The target is a PKD domain-containing protein, with this sequence: MSPSYREATINSVDANPTAGGSTGGGRDESGKPYFYPNVSVSIGYWFDNEGVPSSNWDTFFTAKLFINGSLVDTKQVLAGGGPQTYSFFTHTFPDPGTYAVEVRGKNTKSLTVTIKNPPVEQKRATQ

The starting design is a 91-residue minibinder: QITINIPIEIEDEDKDKPVKPEPVAKLSDIINNQVKITATDPDGNKVEESVVMSGPKDEDGPSIIAFQVGNVRVKLIAEDGDLVAYLKKVD

Co-folded model of the target and the binder:
């Protein structure tokens, strides 16, 4: 059997911490989520299966991760079946900032990932 | 955190019969939760991934994750509220 490779049509993207719960981030005053530096972030995406049946085990879809316009990673993902398949990239952001995160295939879907330092606990100096 | 271990056991390749799929998790337990997916084949090849599944809620089909362990391709497909693992040996 010979593998077949196609560029993915990206339907949606999301970003979540790979560790569960509230570890590695927070929410700002408007309720918008952010992550701490060096937290592993799962950048998930759904792609169109293009009618490839679940009985096919040899068709792969290519997607690329761009961060602030720079190529970071490329994956080729086996078609899952049904209307769309889910896959993900993992990325760690060492510096605070606002990052344009894109998953590119035949098209591009994007989101903003915000990285903020954890709150610094202030302690009173002893007189 | 929920850990899902996928047994990698396939014996007969000469007939094109699928391995009987088995549920590996309830979908309601894993959606929007941290999930650790592990699989180890008889030769000791391993996959270990940690994900948070936030896929489509009511439309456009099931959540599907695909990967390979050694010479076995794996599909995790949501079916009737279960996450079901399908396996196929390649060589």
């Amino acid at each position: 059997m010979s593998p077949s490779y196609r560029e993915a049509t990206i339907n949606s993207v999301d970003a979540n911490p790979t560790a569960g719960g509230s570890t590695g981030g927070g929410r700002d005053e408007s309720g918008k989520p952010y992550f701490y530096p060096n937290v592993s972030v799962s950048i998930g995406y759904w792609f169109d299966n293009e009618g490839v049946p679940s009985s096919n085990w040899d068709t792969f879809f290519t997607a690329k991760l761009f961060i602030n316009g720079s190529l970071v990673d490329t994956k080729q993902v086996l078609a899952g079946g049904g209307p769309q398949t889910y896959s993900f990239f993992t990325h760690t952001f060492p510096d605070p900032g606002t990052y344009a995160v894109e998953v590119r295939g035949k098209n591009t879907k994007s989101l903003t990932v915000t990285i903020k330092n954890p709150p610094v606990e202030q302690k009173r100096a002893t007189q | 955190q929920i850990t899902i271990n996928i047994p990698i056991e396939i014996e007969d390749e000469d007939k094109d019969k699928p391995v009987k799929p088995e549920p590996v998790a309830k979908l309601s337990d894993i959606i929007n939760n941290q999930v650790k997916i592990t699989a180890t084949d008889p030769d000791g090849n391993k996959v270990e991934e940690s994900v948070v599944m936030s896929g489509p809620k009511d439309e456009d089909g099931p959540s599907i994750i695909a990967f390979q362990v050694g010479n076995v391709r794996v599909k995790l497909i949501a079916e009737d509220g279960d996450l079901v693992a399908y396996l196929k040996k390649v060589d």

The site spans several target strands and their neighboring loops. It includes the aromatic residues W46, W57, Y86 and F88, a polar patch at D14, N16 and T18, and a glycine-rich loop from A79 to P83. Every structure and binding outcome here is computed from modeled complexes, and none is measured. The starting design has no reliably modeled position on the target.

The V51→I, I64→L variant is predicted to bind about as well as the start. In binder strand 4, I51 rests against target F88. In strand 5, L64 lies against target G80 and G81 and hydrogen-bonds, backbone to backbone, with target Y86. These conservative substitutions yield identifiable contacts but no advantage, and neither is kept.

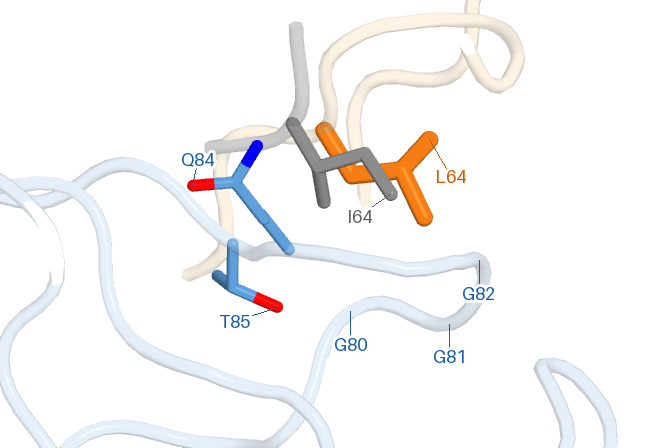
I64→L, with the old side chain in gray, the new one in orange, and target G80, G81, G82, Q84 and T85 in blue. In every panel, a dashed line is a polar contact in that particular model; the text counts only contacts that most of the models share.

With S54→T and D60→E, predicted affinity is similar to that of the best design so far, still the start. Both substitutions lie in binder loops and preserve the existing chemistry, a hydroxyl and a carboxylate respectively. The binder's placement remains uncertain, and the pair is set aside.

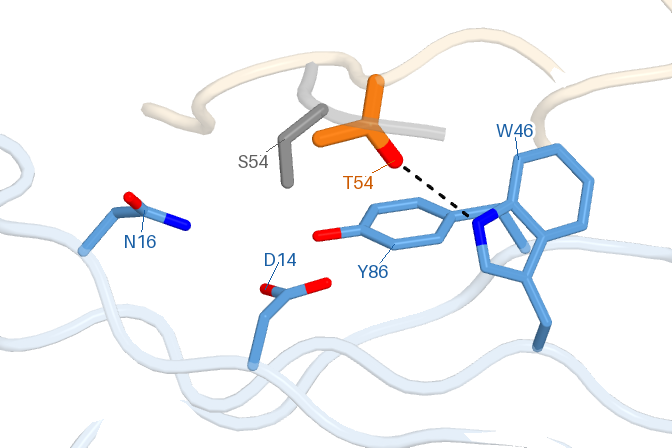
S54→T, shown with target D14, N16, W46 and Y86.

Predicted affinity for the D60→I, K75→Q, Y86→F variant goes down. The binder gives up an acid in a loop, a positive charge in strand 6 and a hydroxyl in strand 7. With no dependable pose before or after, contacts cannot explain the decline, and the start remains in place.

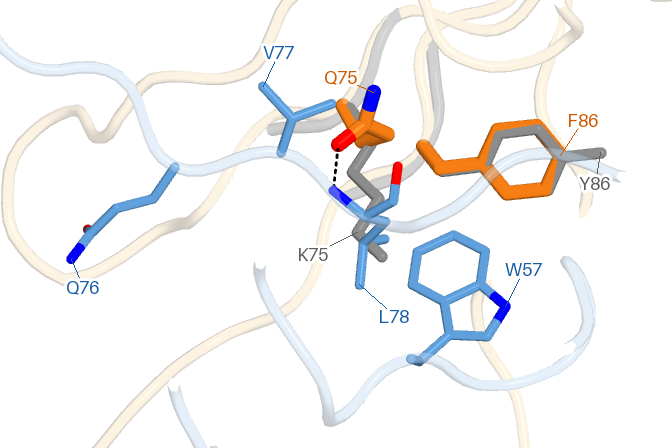
K75→Q and Y86→F near target W57, Q76, V77 and L78, with the old binder laid onto the new pose.

According to the prediction, V51→F makes the binder far better at holding the target. The binder now takes a defined position, with F51 in strand 4 nestled against target Y86 and F88. The earlier isoleucine reaches only F88, which suggests that a phenyl ring has the length and flat surface needed to span this aromatic pair. F51 is carried forward.

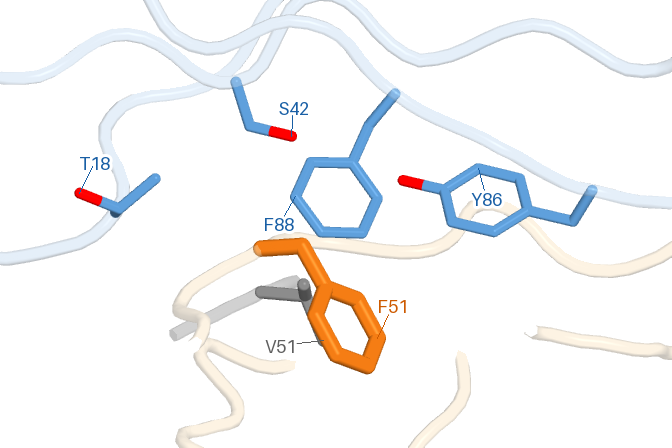
V51→F, shown with target T18, S42, Y86 and F88.

M53→I is predicted to give a worse binder. Methionine and isoleucine at this loop position both contact target W46 and Y86, so the partners alone do not explain the loss. A flexible, unbranched chain may fit against those rings more closely than one that branches next to the backbone. The binder keeps M53.

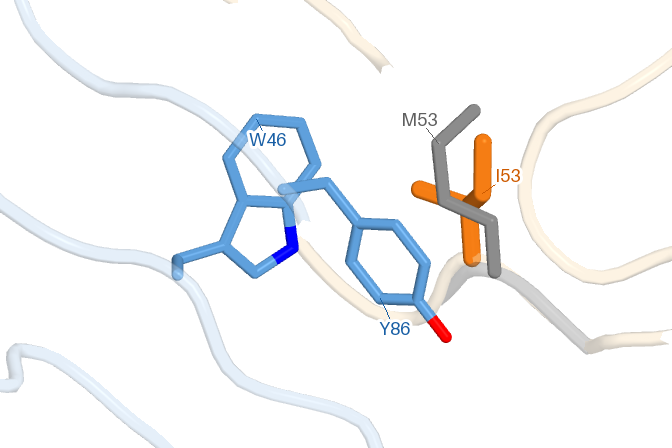
M53→I beside target W46 and Y86.

The P62→K variant is expected to bind about as well as the best design so far. Either residue at this strand 5 position lies against target G82. Glycine offers no side chain to pair with, and the added charge finds no other partner, so proline stays.

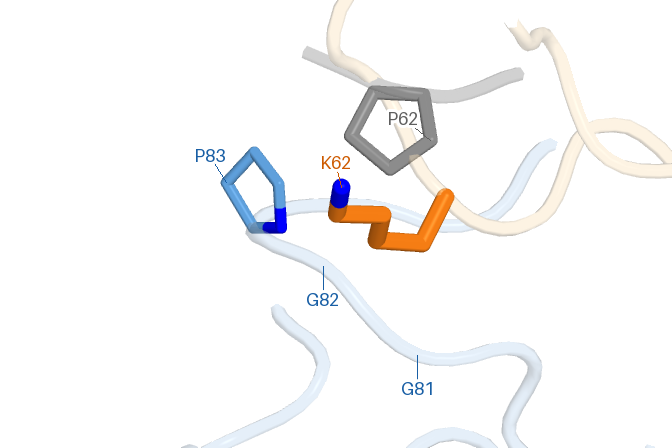
P62→K beside target G81, G82 and P83.

With S50→L, F51→V and G55→Y, predicted affinity is far lower than that of the best design so far. Binder L50 meets target T18 as the serine does, and Y55 in the loop turns a marginal contact with target W46 into a fuller one. However, V51 holds target F88 without Y86, binder M53 leaves target W46 and Y86, and binder S54 loses its hydrogen bond to target D14. Removing the phenyl ring probably contributes, and replacing glycine may distort the loop, but this design does not separate the effects. None of the substitutions is kept.

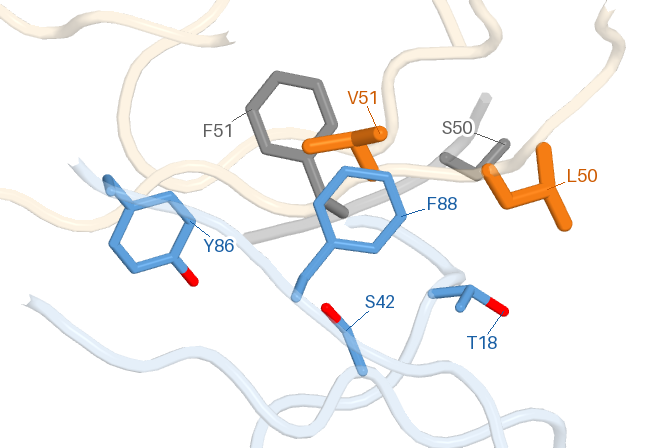
S50→L and F51→V, shown with target T18, S42, Y86 and F88.

Predicted affinity for the D58→P, P62→S, I65→L variant goes up. In the binder loop, P58 lies against target W46, whereas the aspartate has no lasting contact. Position 62 moves from target G82 to W46 as well, while binder P56 lets go of that ring. In strand 5, position 65 exchanges packing against target Y86 for a backbone hydrogen bond to it and contact with target F88.

Nearby, binder S63 pairs its backbone with that of target Q84, and binder S54 gains hydrogen bonds to target N16 and, through the backbone, D14. The pattern suggests closer pairing between strand 5 and the target strand, though no single substitution can take the credit. All three are carried forward.

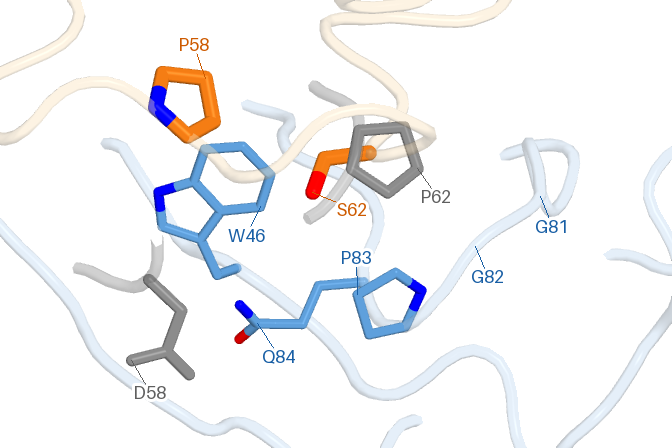
P62→S and D58→P, shown with target W46 and G81 through Q84.

According to the prediction, Q34→K with M53→I makes the binder worse at holding the target. The loop residue Q34 hydrogen-bonds to the backbone of target P17 and A19 and touches T18 and A19, while lysine engages only A19. Binder I53 keeps target Y86 but loses W46, and the backbone hydrogen bond from binder V52 to target S42 disappears. Since M53→I is already unfavorable alone, the lysine's share is unclear. Both are dropped.

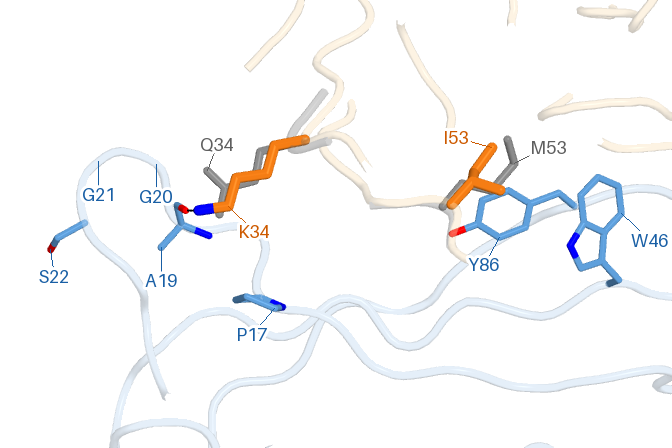
Q34→K and M53→I, shown with target P17, A19, W46 and Y86 among others.

F51→V, on its own, is modeled as a worse binder. Valine again reaches target F88 but not Y86, and hydrogen bonds are lost from binder V52 to target S42 and from binder S54 to target D14. The ring therefore seems both to supply packing and to position the loop that follows it. F51 stays.

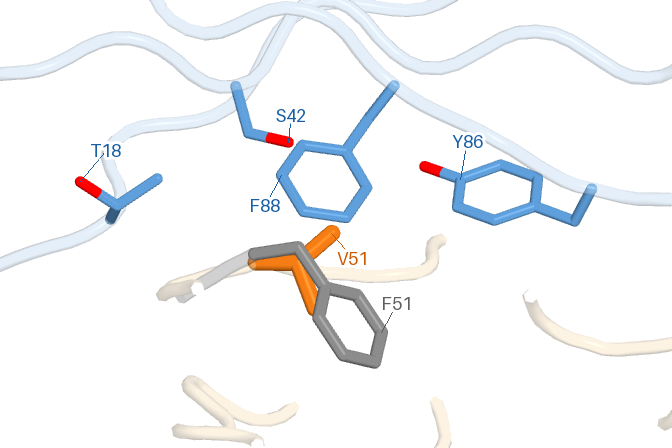
F51→V, shown with target T18, S42, Y86 and F88.

The K88→Y variant is predicted to bind about as well as the best design so far. Both side chains at this position in binder strand 7 lean on target W57. The hydrocarbon part of lysine apparently serves the tryptophan as well as a ring does, and K88 is retained.

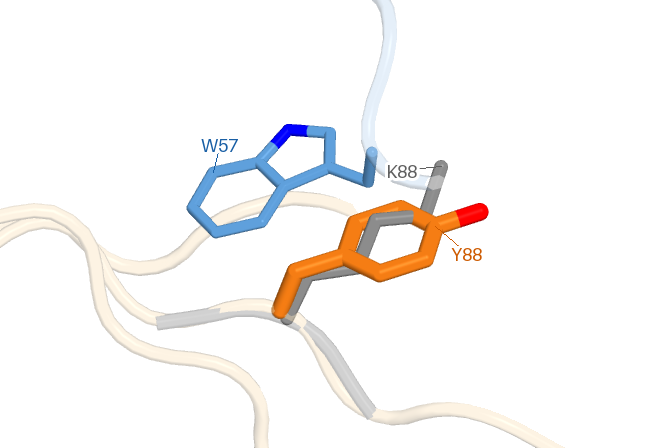
K88→Y beside target W57.

With D60→E, predicted affinity is higher than that of the best design so far. The aspartate in this binder loop has no persistent partner, and the longer glutamate only grazes target P83, while binder Q34 loses its hydrogen bond to the backbone of target A19. These changes do not explain the gain. The same substitution shows no benefit alongside S54→T in the starting design, so its value may depend on context. E60 is carried forward.

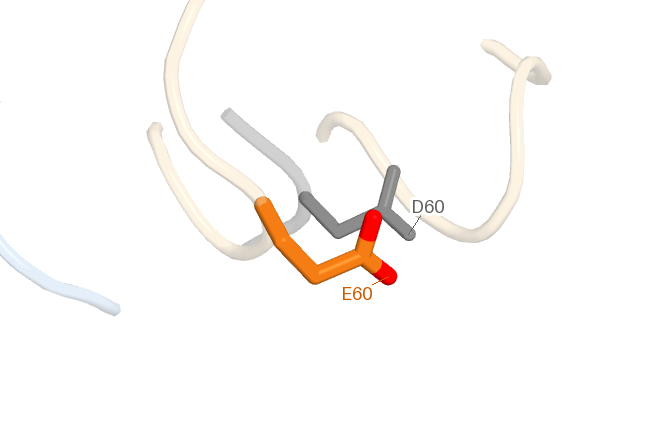
D60→E, with no target residue close enough to be drawn.

Predicted affinity for the S54→T, V74→L, I77→F variant goes down. Binder T54 still hydrogen-bonds to target D14, but lacks the serine's backbone bond and packing there, as well as its bond to target N16. In strand 6, L74 brushes target W57 and no longer L78, while position 77 trades a faint contact with target G81 for a firmer one with G80. Binder Q34 regains its bond to target A19, and binder S50 settles against target T18. Threonine's extra methyl may fit the polar patch poorly, although its effect is not isolated. The design is set aside.

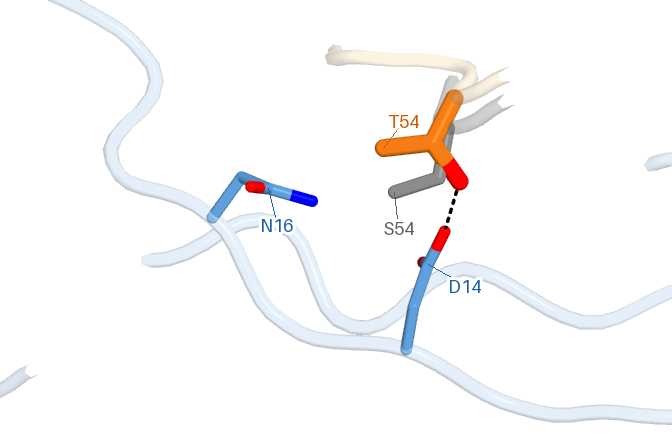
S54→T beside target D14 and N16.

According to the prediction, Q34→M, E59→W and L65→K together make the binder far worse at holding the target, and it can no longer be placed reliably. In the best design so far, Q34 hydrogen-bonds to the backbone of target P17 and touches T18, the loop residue E59 rests on target P83, and L65 sits against target Y86 and F88 while pairing with the Y86 backbone. Methionine cannot donate glutamine's hydrogen bond, tryptophan adds bulk, and lysine brings a charge to an aromatic surface. Any of these could contribute, and none is kept.

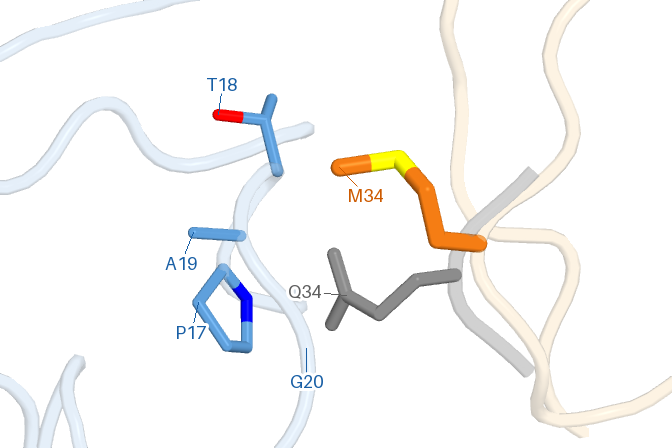
Q34→M, shown with target P17, T18, A19 and G20.

R73→M with I77→H is expected to give a worse binder. From strand 6, R73 forms a salt bridge with target D58, hydrogen-bonds to the backbone of target W57, and lies along target W57, F60 and L78. Methionine preserves only the W57 packing. Binder H77 picks up target S54 and G80, but binder K75 loses its bonds to the backbone of target A79 and G80, and binder L65 its backbone pairing with target Y86. Losing arginine's charged tip is a plausible cause, though the histidine may share responsibility. R73 and I77 stay.

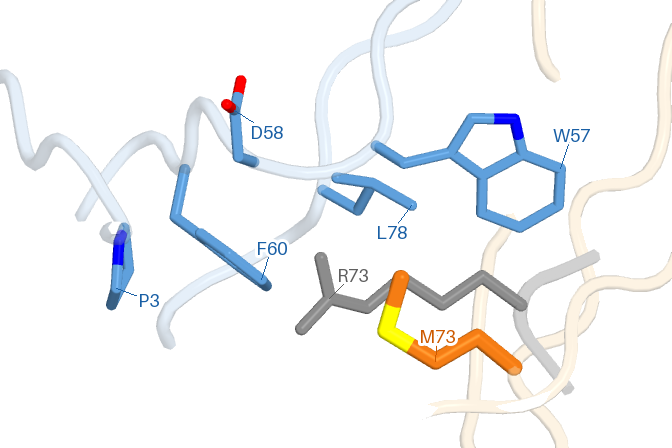
R73→M, shown with target P3, W57, D58, F60 and L78.

The L87→R variant is predicted to bind about as well as the best design so far. Either side chain at this strand 7 position only skims target W57, which suggests a peripheral, tolerant spot. Binder L65 loses its packing against target Y86 at no evident net cost. The substitution is not adopted.

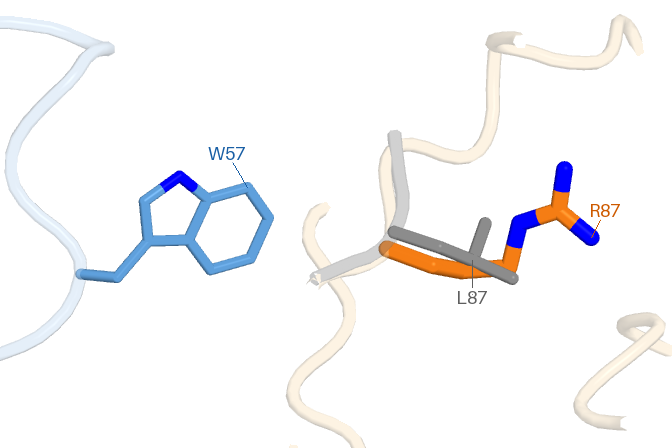
L87→R beside target W57.

With S50→D and L87→D, predicted affinity is higher than that of the best design so far. In strand 4, D50 keeps the serine's glancing contacts with target T18 and F88 and adds an equally faint one with T90. Binder D87 remains at the fringe of target W57. The contacts do not account for the gain. Added negative charge may play a part, but neither aspartate is tested alone, and both are carried forward.

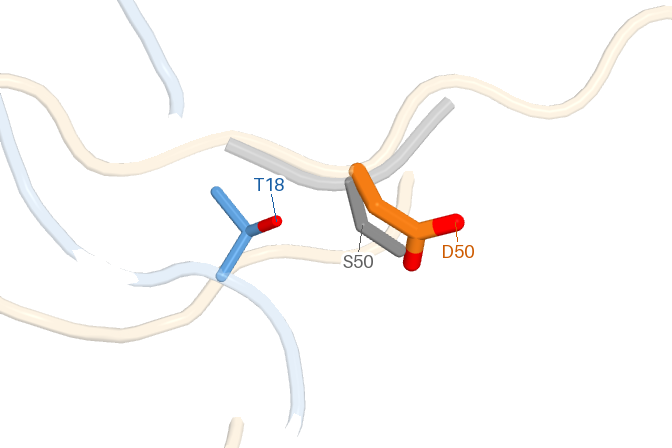
S50→D beside target T18.

Predicted affinity for the S63→F variant goes down sharply. In strand 5, S63 fits against target G80 and T85 while its backbone pairs with target Q84 and Y86. Phenylalanine adds contact with target S54, L78 and A79, binder Q34 gains a bond to the backbone of target P17, and binder D50 closes on target T18. Yet the Q84 pairing is lost, as are the backbone bonds from binder L65 to target Y86 and from binder S54 to target D14, and binder V52 leaves target T18. The ring probably wedges the paired strands apart, at a cost that extra surface cannot repay. S63 stays.

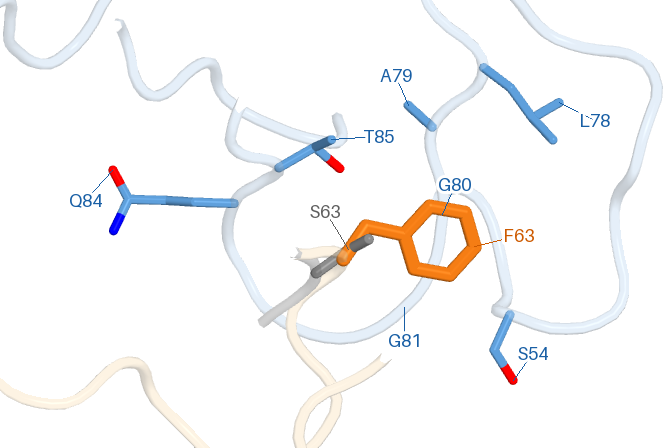
S63→F, shown with target S54, L78, A79, G80, G81, Q84 and T85.

The best design overall carries S50→D, V51→F, D58→P, D60→E, P62→S, I65→L and L87→D. It has a confidently modeled interface and is predicted to bind far better than the start. Its sequence is: QITINIPIEIEDEDKDKPVKPEPVAKLSDIINNQVKITATDPDGNKVEEDFVMSGPKPEEGSSILAFQVGNVRVKLIAEDGDLVAYDKKVD

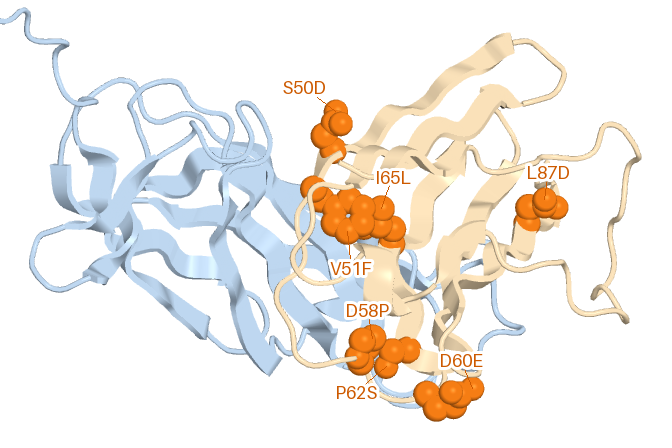
The whole final complex, with the target in pale blue, the binder in pale orange, and side chains that differ from the start as orange spheres.

The predictions favor a binder that pairs a strand with target Q84 and Y86 and covers the aromatic residues nearby. Binder positions 63 and 65 supply that pairing, best with a small side chain at 63 and a nonpolar one, here leucine, at 65. The clearest preference is for phenylalanine at 51, spanning target Y86 and F88. Flexible methionine at 53 suits target W46 and Y86, and binder P58 and S62, favored as a set with L65, join I64 around W46.

Around this core, the favored designs keep polar side chains with specific partners: binder S54 at target D14 and N16, binder Q34 at the target backbone near T18, binder R73 at target W57 and D58, and binder K75 at the backbone of target S54, N56, A79 and G80. The evidence for these comes from contacts and combined substitutions, so it is less direct. Glutamate at binder position 60 and the aspartate pair at 50 and 87 are also favored, for unclear reasons, while position 88 accepts lysine or tyrosine against target W57.

The predictions argue against valine at binder position 51, isoleucine at 53 and a bulky ring at 63, and more tentatively against a charge at 65 or rings at 55 and 77. Designs that gain side-chain contact while giving up backbone pairing or the hydrogen bonds to target D14 are consistently predicted to bind worse.